Researcher: The target is a DUF4168 domain-containing protein from Nannocystis. Its site is mostly helical, mixing hydrophobic and charged side chains, and the binder is a 90-residue minibinder.

Target sequence: MFLALVVACGGSGGKVDQAVAIAKELREKPDEAEKILGAHQMTAEQWETLMYEIADDPAMAEQFEAGLQKK

Starting binder: SIILEVEIEKISKDLYKLYIVYNGGQYIPFADNVFGLIRRIRKILREIRREFKEQAKEAGEEAKEEKEEELIKIIRQFAMRIFTKLIKVA

The predicted pose of the binder on its target:
Amino acid sequence: MFLALVVACGGSGGKVDQAVAIAKELREKPDEAEKILGAHQMTAEQWETLMYEIADDPAMAEQFEAGLQKK
Amino acid sequence: SIILEVEIEKISKDLYKLYIVYNGGQYIPFADNVFGLIRRIRKILREIRREFKEQAKEAGEEAKEEKEEELIKIIRQFAMRIFTKLIKVA
């Protein structure tokens, strides 16, 4: 419980890591977008907003790109 | 009927071109990275949504909940397609 709250308070880093996971899944299965987002408890609107948020923050954008390059 | 077509081209490591066709217009933004292009896409999608609402009013149609939901779904699907294509290119 307490450790899970601390991870949630990890803030933007956790959002970016989630976005990277989603992005890798979308890259492999582009036709299953709704299933992939649903598995992450995220709507398409929330995903769109998250991508814009990452694009507006240089640190988040750098973290996202680095995450996508990991195999 | 809303027709949204998109093509994305990585011209070089520091230059991306987006080509968007929407019912009566074209958008051809350039950016030096994927996220600059995402910010331009956000602006373009906001403009398309606004123009659709204006055209509906000019045609004498009331904004019906069903038609607005259809537009939102189309725009969301378009955003999803664009982002997936960008992810593959990045």
């Amino acid at each position: 419980m307490f450790l899970a709250l601390v991870v949630a308070c990890g803030g933007s880093g956790g959002k970016v890591d989630q976005a990277v996971a989603i992005a890798k899944e979308l890259r492999e299965k582009p036709d299953e977008a709704e299933k992939i987002l649903g598995a992450h408890q995220m709507t398409a609107e929330q995903w769109e907003t998250l991508m814009y948020e990452i694009a507006d923050d240089p640190a988040m954008a750098e973290q996202f790109e680095a995450g996508l390059q990991k195999k | 009927s809303i027709i949204l077509e998109v093509e994305i081209e990585k011209i070089s490591k520091d230059l991306y071109k987006l080509y968007i066709v929407y019912n009566g217009g074209q958008y051809i933004p350039f950016a030096d990275n994927v996220f600059g292009l995402i910010r331009r896409i956000r602006k373009i999608l906001r403009e398309i949504r606004r123009e659709f609402k204006e055209q509906a009013k000019e045609a004498g149609e009331e904004a019906k909940e069903e038609k607005e939901e259809e537009l939102i779904k189309i725009i969301r699907q378009f955003a999803m397609r664009i982002f997936t294509k960008l992810i593959k290119v990045a």

How do they meet?

Modeller: All structures and binding effects here are predicted by computation, not measured in a laboratory. From binder helix 1, Phe35, Ile38, Arg39 and Arg42 gather around the target's Tyr52, Ala55, Asp56 and Phe64. From binder helix 2, Arg76, Ala79, Met80, Phe83, Thr84 and Ile87 cover a surface that includes the target's Arg27, Pro30, Ala44 and Glu48. Each mutant is made from, and compared with, the best design so far, called the template.

Researcher: With arginine in place of Lys88, in helix 2, which way does binding move?

Modeller: Neither way, by prediction, so the template stays. Lys88 only grazes the target's Arg27, while arginine rests against it. Both partners are positively charged, which may offset the closer packing.

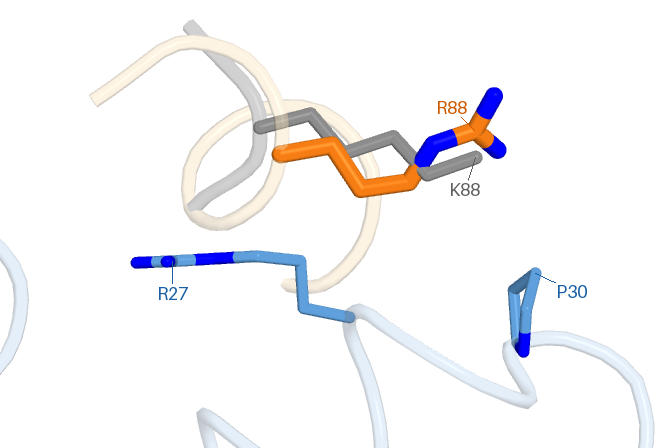
Arginine (orange) in place of binder Lys88 (gray), with the target's Arg27 and Pro30 in blue. Throughout, dashed lines are the polar contacts of just the one model drawn; the discussion ignores those that don't recur across predictions.

Researcher: Is serine in place of Thr84, in helix 2, better, worse or the same?

Modeller: About the same in predicted binding, and threonine stays. Thr84 sits against the target's Pro30, whereas serine, a methyl group smaller, just brushes Pro30 and Leu26. That methyl seems to contribute little.

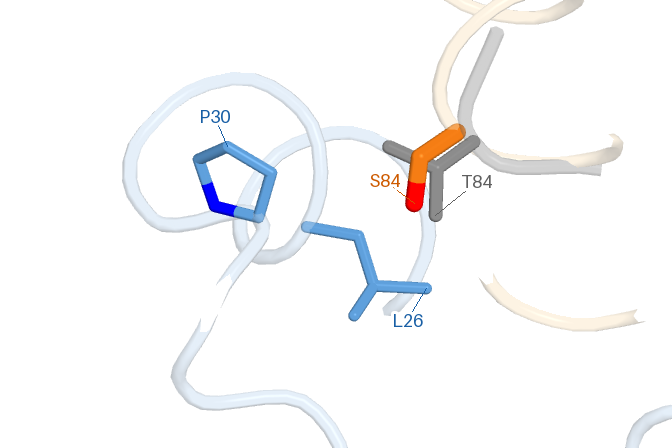
Serine in place of binder Thr84, with the target's Leu26 and Pro30.

Researcher: Would binding suffer with lysine in place of Arg42, in helix 1?

Modeller: No, it is predicted to improve, and this becomes the template. Like arginine, lysine lies against the target's Tyr52 and forms a salt bridge with Asp56. Elsewhere, binder Arg39 gains packing against target Ala55, and binder Ile87 loses target Leu68. Lysine's own contacts don't explain the gain.

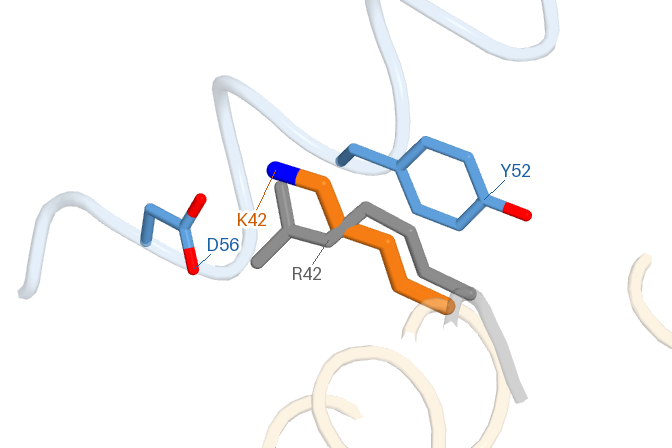
Lysine in place of binder Arg42, with the target's Tyr52 and Asp56.

Researcher: Does the binder stick better with aspartate in place of Phe35, in helix 1, and histidine in place of Phe83, in helix 2?

Modeller: No, predicted binding is far worse, and both are dropped. In the template, Phe35 nestles among the target's Ile54, Ala55, Ala61 and Phe64, while Phe83 meets the target's Glu48, Met51 and Tyr52. The mutant cannot be placed reliably on the target. Polar groups probably suit these largely nonpolar surfaces poorly, but neither mutation can be blamed alone.

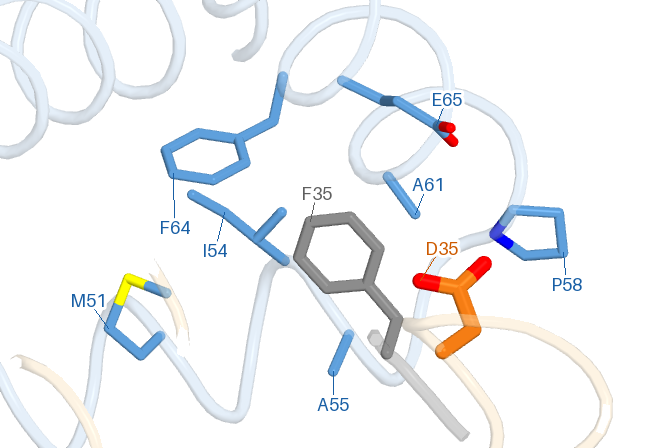
Aspartate in place of binder Phe35, laid onto the template's pose, with target residues including Ile54, Ala55, Ala61 and Phe64.

Researcher: How does binding change with methionine in place of Phe83 and arginine in place of Thr84, both in helix 2?

Modeller: It is predicted to deteriorate sharply, so the template stands. No dependable arrangement of the complex emerges. Methionine removes the ring beside the target's Met51 and Tyr52, and arginine puts a long, charged chain where threonine meets target Pro30. Either or both could be responsible.

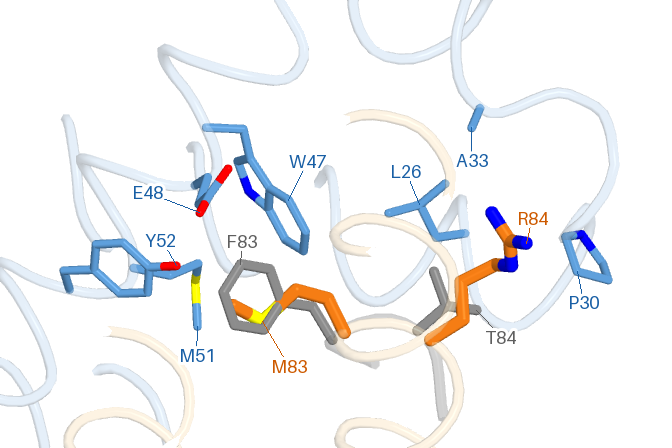
Methionine and arginine in place of binder Phe83 and Thr84, with target residues including Pro30, Glu48, Met51 and Tyr52.

Researcher: How does the mutant with methionine in place of Gln55, in helix 1, and leucine in place of Phe83 compare?

Modeller: It is predicted to bind better, and both mutations carry forward. Binder position 55 has no lasting target contact before or after. Leu83 keeps the target's Glu48 and Met51 but gives up Tyr52, so a ring seems dispensable here. Binder Arg49 gains a salt bridge to target Glu48, while binder Phe35, Arg76 and Ala79 lose packing against target Ile54, Glu45 and Glu48, respectively. The bridge may outweigh those losses, though the credit cannot be split between the mutations.

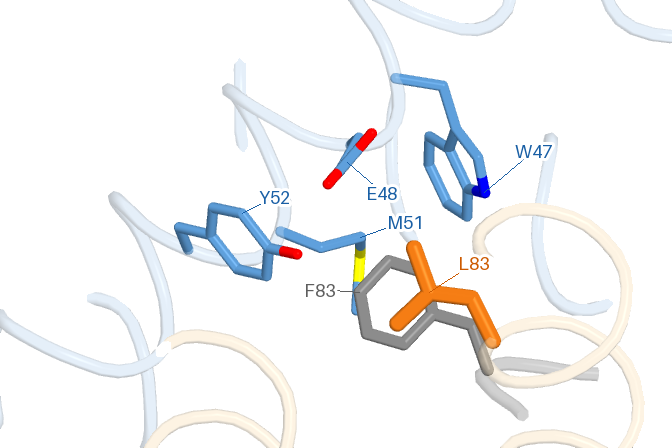
Leucine in place of binder Phe83, with the target's Trp47, Glu48, Met51 and Tyr52.

Researcher: Would tyrosine in place of Phe35 hurt binding?

Modeller: Yes, binding is expected to suffer, so phenylalanine stays. Tyrosine keeps the target's Ala55 and Ala61 but loses Phe64. Its added hydroxyl may be hard to accommodate in this nonpolar patch.

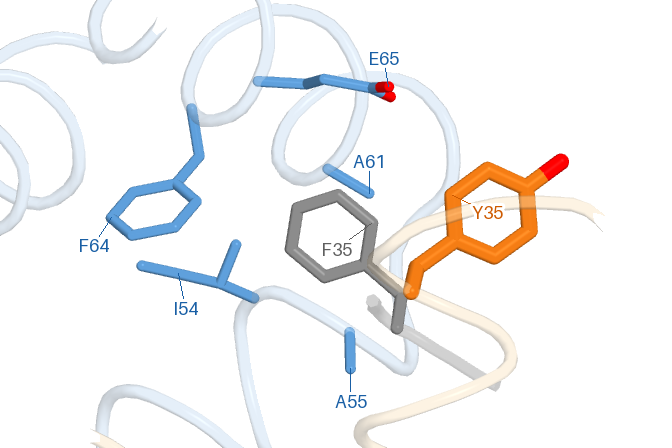
Tyrosine in place of binder Phe35, with target residues including Ala55, Ala61 and Phe64.

Researcher: Does phenylalanine in place of Lys42 make the binder hold more tightly?

Modeller: No, modelled binding is much worse, and lysine stays. The mutant has no trustworthy bound position. A ring could in principle lie against the target's Tyr52, but it cannot replace the salt bridge to Asp56, so lost charge or added bulk may be the cause.

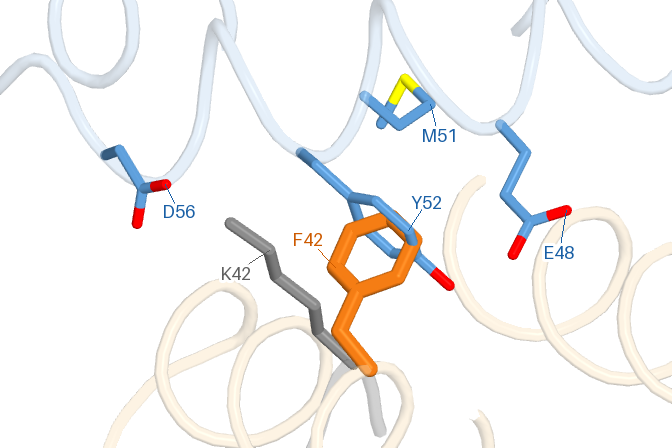
Phenylalanine in place of binder Lys42, laid onto the template's pose, with target residues including Tyr52 and Asp56.

Researcher: Which way does binding go with tyrosine in place of Phe30, in a loop, and glycine in place of Ala63, in helix 2?

Modeller: No real change is predicted, and neither is kept. Neither position engages the target steadily before or after, which fits that result.

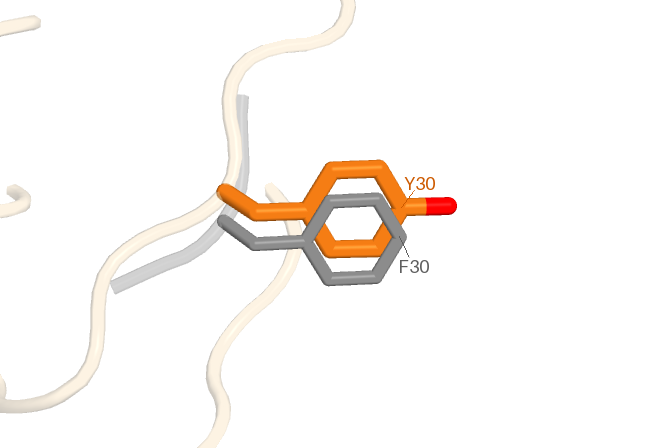
Tyrosine in place of binder Phe30, with no target residue close enough to draw.

Researcher: Is leucine in place of Met80, in helix 2, better, worse or the same?

Modeller: Better, by prediction, and it joins the template. At this stage Met80 reaches the target's Leu26, Ala33, Leu37, Ala44 and Trp47. Leucine keeps only Ala33 and Leu37, while binder Gln77 gains a hydrogen bond to target Glu34. Perhaps the shorter, less flexible side chain lets the helix settle more favorably despite touching less.

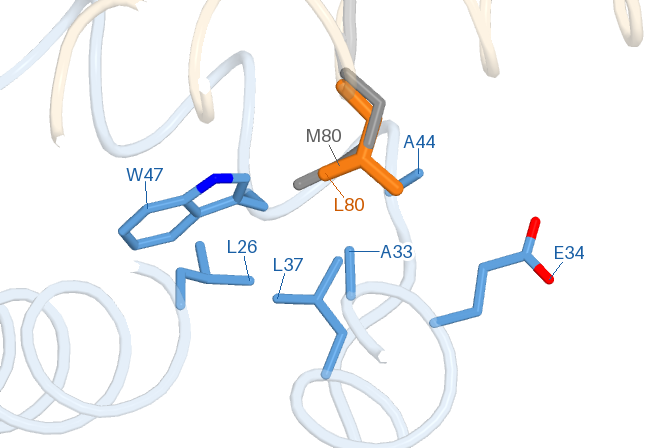
Leucine in place of binder Met80, with target residues including Ala33, Glu34 and Leu37.

Researcher: Would binding suffer with tyrosine in place of Phe35 and tryptophan in place of Leu80?

Modeller: Yes, the predicted loss is large, and neither is kept. In the template, Phe35 meets the target's Ala55, Ala61, Phe64 and Glu65, and Leu80 meets its Ala33 and Leu37. The mutant's placement is too uncertain to read contacts from. Tyrosine alone is unfavorable on an earlier template, and bulky tryptophan may add crowding, though its effect is not isolated.

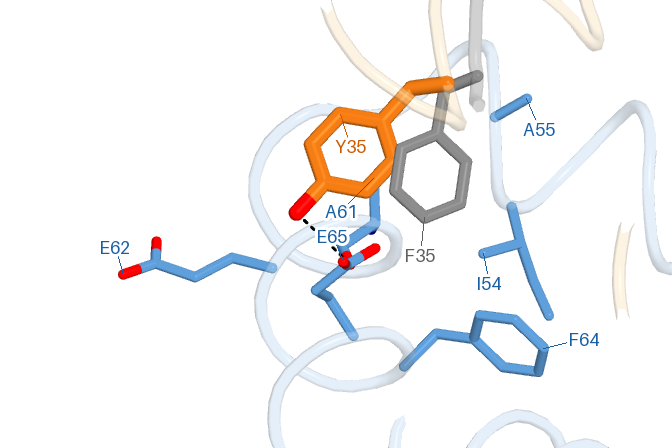
Tyrosine in place of binder Phe35, with target residues including Ala55, Ala61, Phe64 and Glu65.

Researcher: Does the binder stick better with valine in place of Ala79, in helix 2, and serine in place of Ala90, at the chain's end?

Modeller: Yes, computed binding improves, and both enter the template. Valine leans on the target's Glu48, as alanine does in the preceding template. Ala90 hardly reaches target Arg27, whereas Ser90 makes a backbone hydrogen bond to it. Binder Leu80 trades target Leu37 for Glu34 and Ala44, and binder Leu83 loses target Met51. The new bond or valine's larger surface could help, but their effects are not separated.

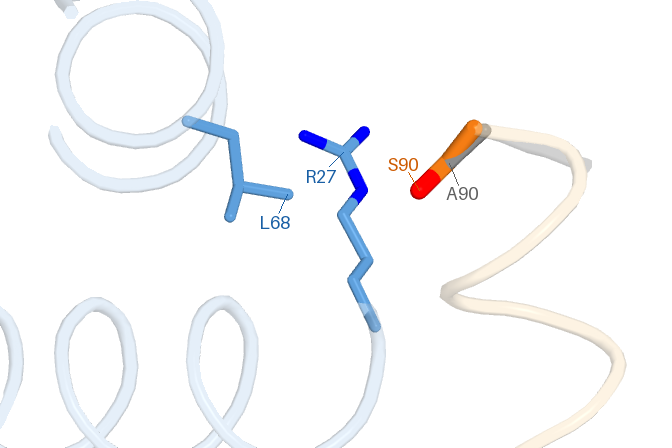
Serine in place of binder Ala90, with the target's Arg27 and Leu68.

Researcher: In which direction does histidine in place of Arg39, in helix 1, shift binding?

Modeller: Predicted binding holds about steady, so arginine stays. Both residues hydrogen-bond to the backbone of target Ala55. Histidine adds packing against the target's Ala55 and Asp56 and a hydrogen bond to Asp56, without evident benefit.

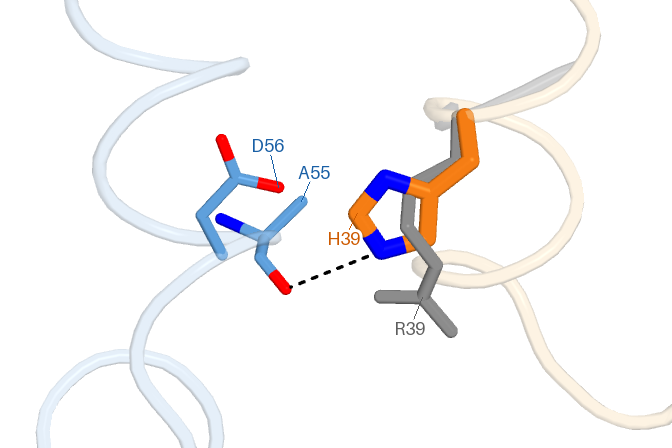
Histidine in place of binder Arg39, with the target's Ala55 and Asp56.

Researcher: Is isoleucine in place of Val21, in strand 2, better or worse than the template?

Modeller: Much the same, as modelled, and it is not kept. The mutation is conservative, and neither side chain has a persistent contact with the target.

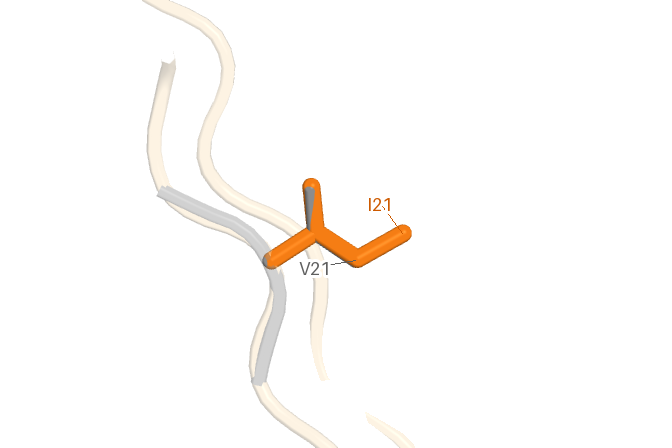
Isoleucine in place of binder Val21, with no target residue near enough to show.

Researcher: Would glutamate in place of Lys73, in helix 2, weaken binding?

Modeller: No, it is expected to stay about level, and the template is unchanged. Lys73 has no stable target contact. Glutamate brings a like charge near the target's Glu34, but binder Arg76 gains a salt bridge to that same residue, so the effects may cancel.

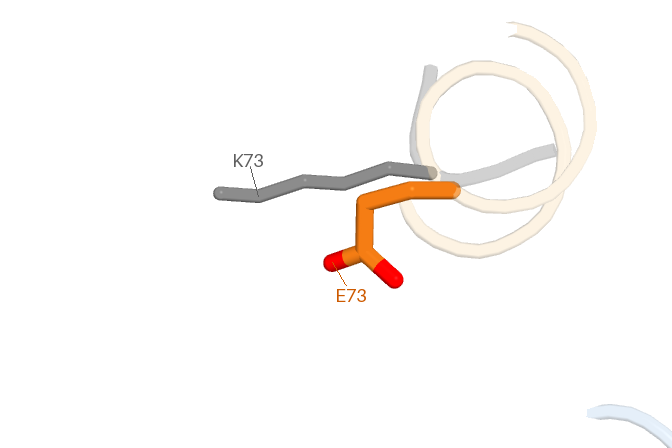
Glutamate in place of binder Lys73, with no target residue close enough to draw.

Researcher: Does binding improve with valine in place of Ile48 and lysine in place of Arg49, both in helix 1?

Modeller: No, it is predicted to be far worse, and both are dropped. Binder position 48 has no steady contact with the target in either form, and lysine keeps the salt bridge to target Glu48. Yet binder Leu83 loses that glutamate, and binder Ile87 loses its packing against target Trp47 and its backbone hydrogen bond to target Arg27. Either mutation might shift how the helices sit, though the local contacts don't show how.

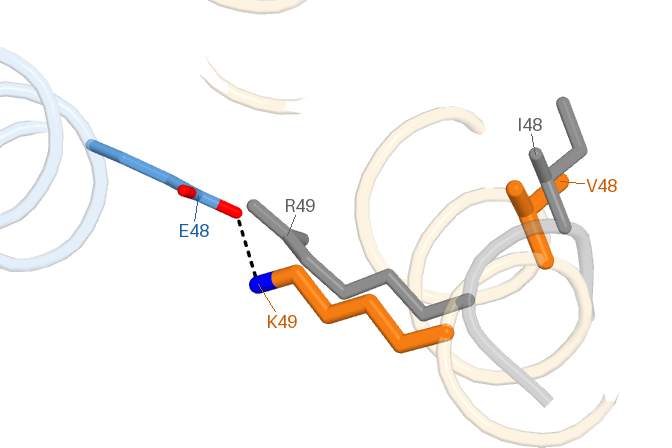
Valine and lysine in place of binder Ile48 and Arg49, with the target's Glu48.

Researcher: Which design is best overall?

Modeller: The one carrying Lys42, Met55, Val79, Leu80, Leu83 and Ser90. It is predicted to bind far better than the starting binder, with a confidently modelled interface.

Its sequence: SIILEVEIEKISKDLYKLYIVYNGGQYIPFADNVFGLIRRIKKILREIRREFKEMAKEAGEEAKEEKEEELIKIIRQFVLRILTKLIKVS

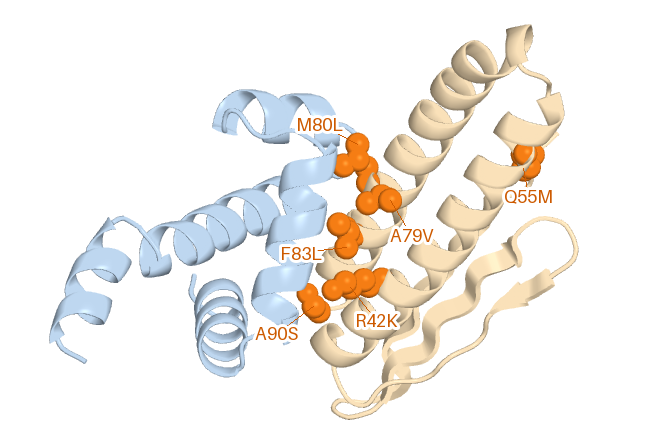
The whole final complex, with the target pale blue, the binder pale orange and the side chains that differ from the start as orange spheres.

Researcher: What does this target want from a binder?

Modeller: On binder helix 1, the predictions favor phenylalanine at 35 against the target's Ala55, Ala61 and Phe64, and lysine at 42 against its Tyr52 and Asp56. Binder Ile38 adds hydrophobic packing, and binder Arg49 pairs with target Glu48. Arginine or histidine at 39 can bond to the backbone of target Ala55.

On helix 2, they favor moderately sized aliphatic side chains: leucine at 80 near target Ala33, and valine at 79 and leucine at 83 against target Glu48. Binder Gln77 bonds to target Glu34, a small residue at 84 suits target Pro30, and binder Ile87 and Ser90 engage target Arg27. Support for Val79, Leu83 and Ser90 comes only from paired mutations.

The predictions argue against tyrosine at 35 and phenylalanine at 42. Less certainly, since the evidence is again paired, they disfavor binder Asp35 with His83, Met83 with Arg84, Trp80 with Tyr35, and Val48 with Lys49. Extra contacts alone are a poor guide to predicted binding here, so judge each mutation by its effect across the whole interface.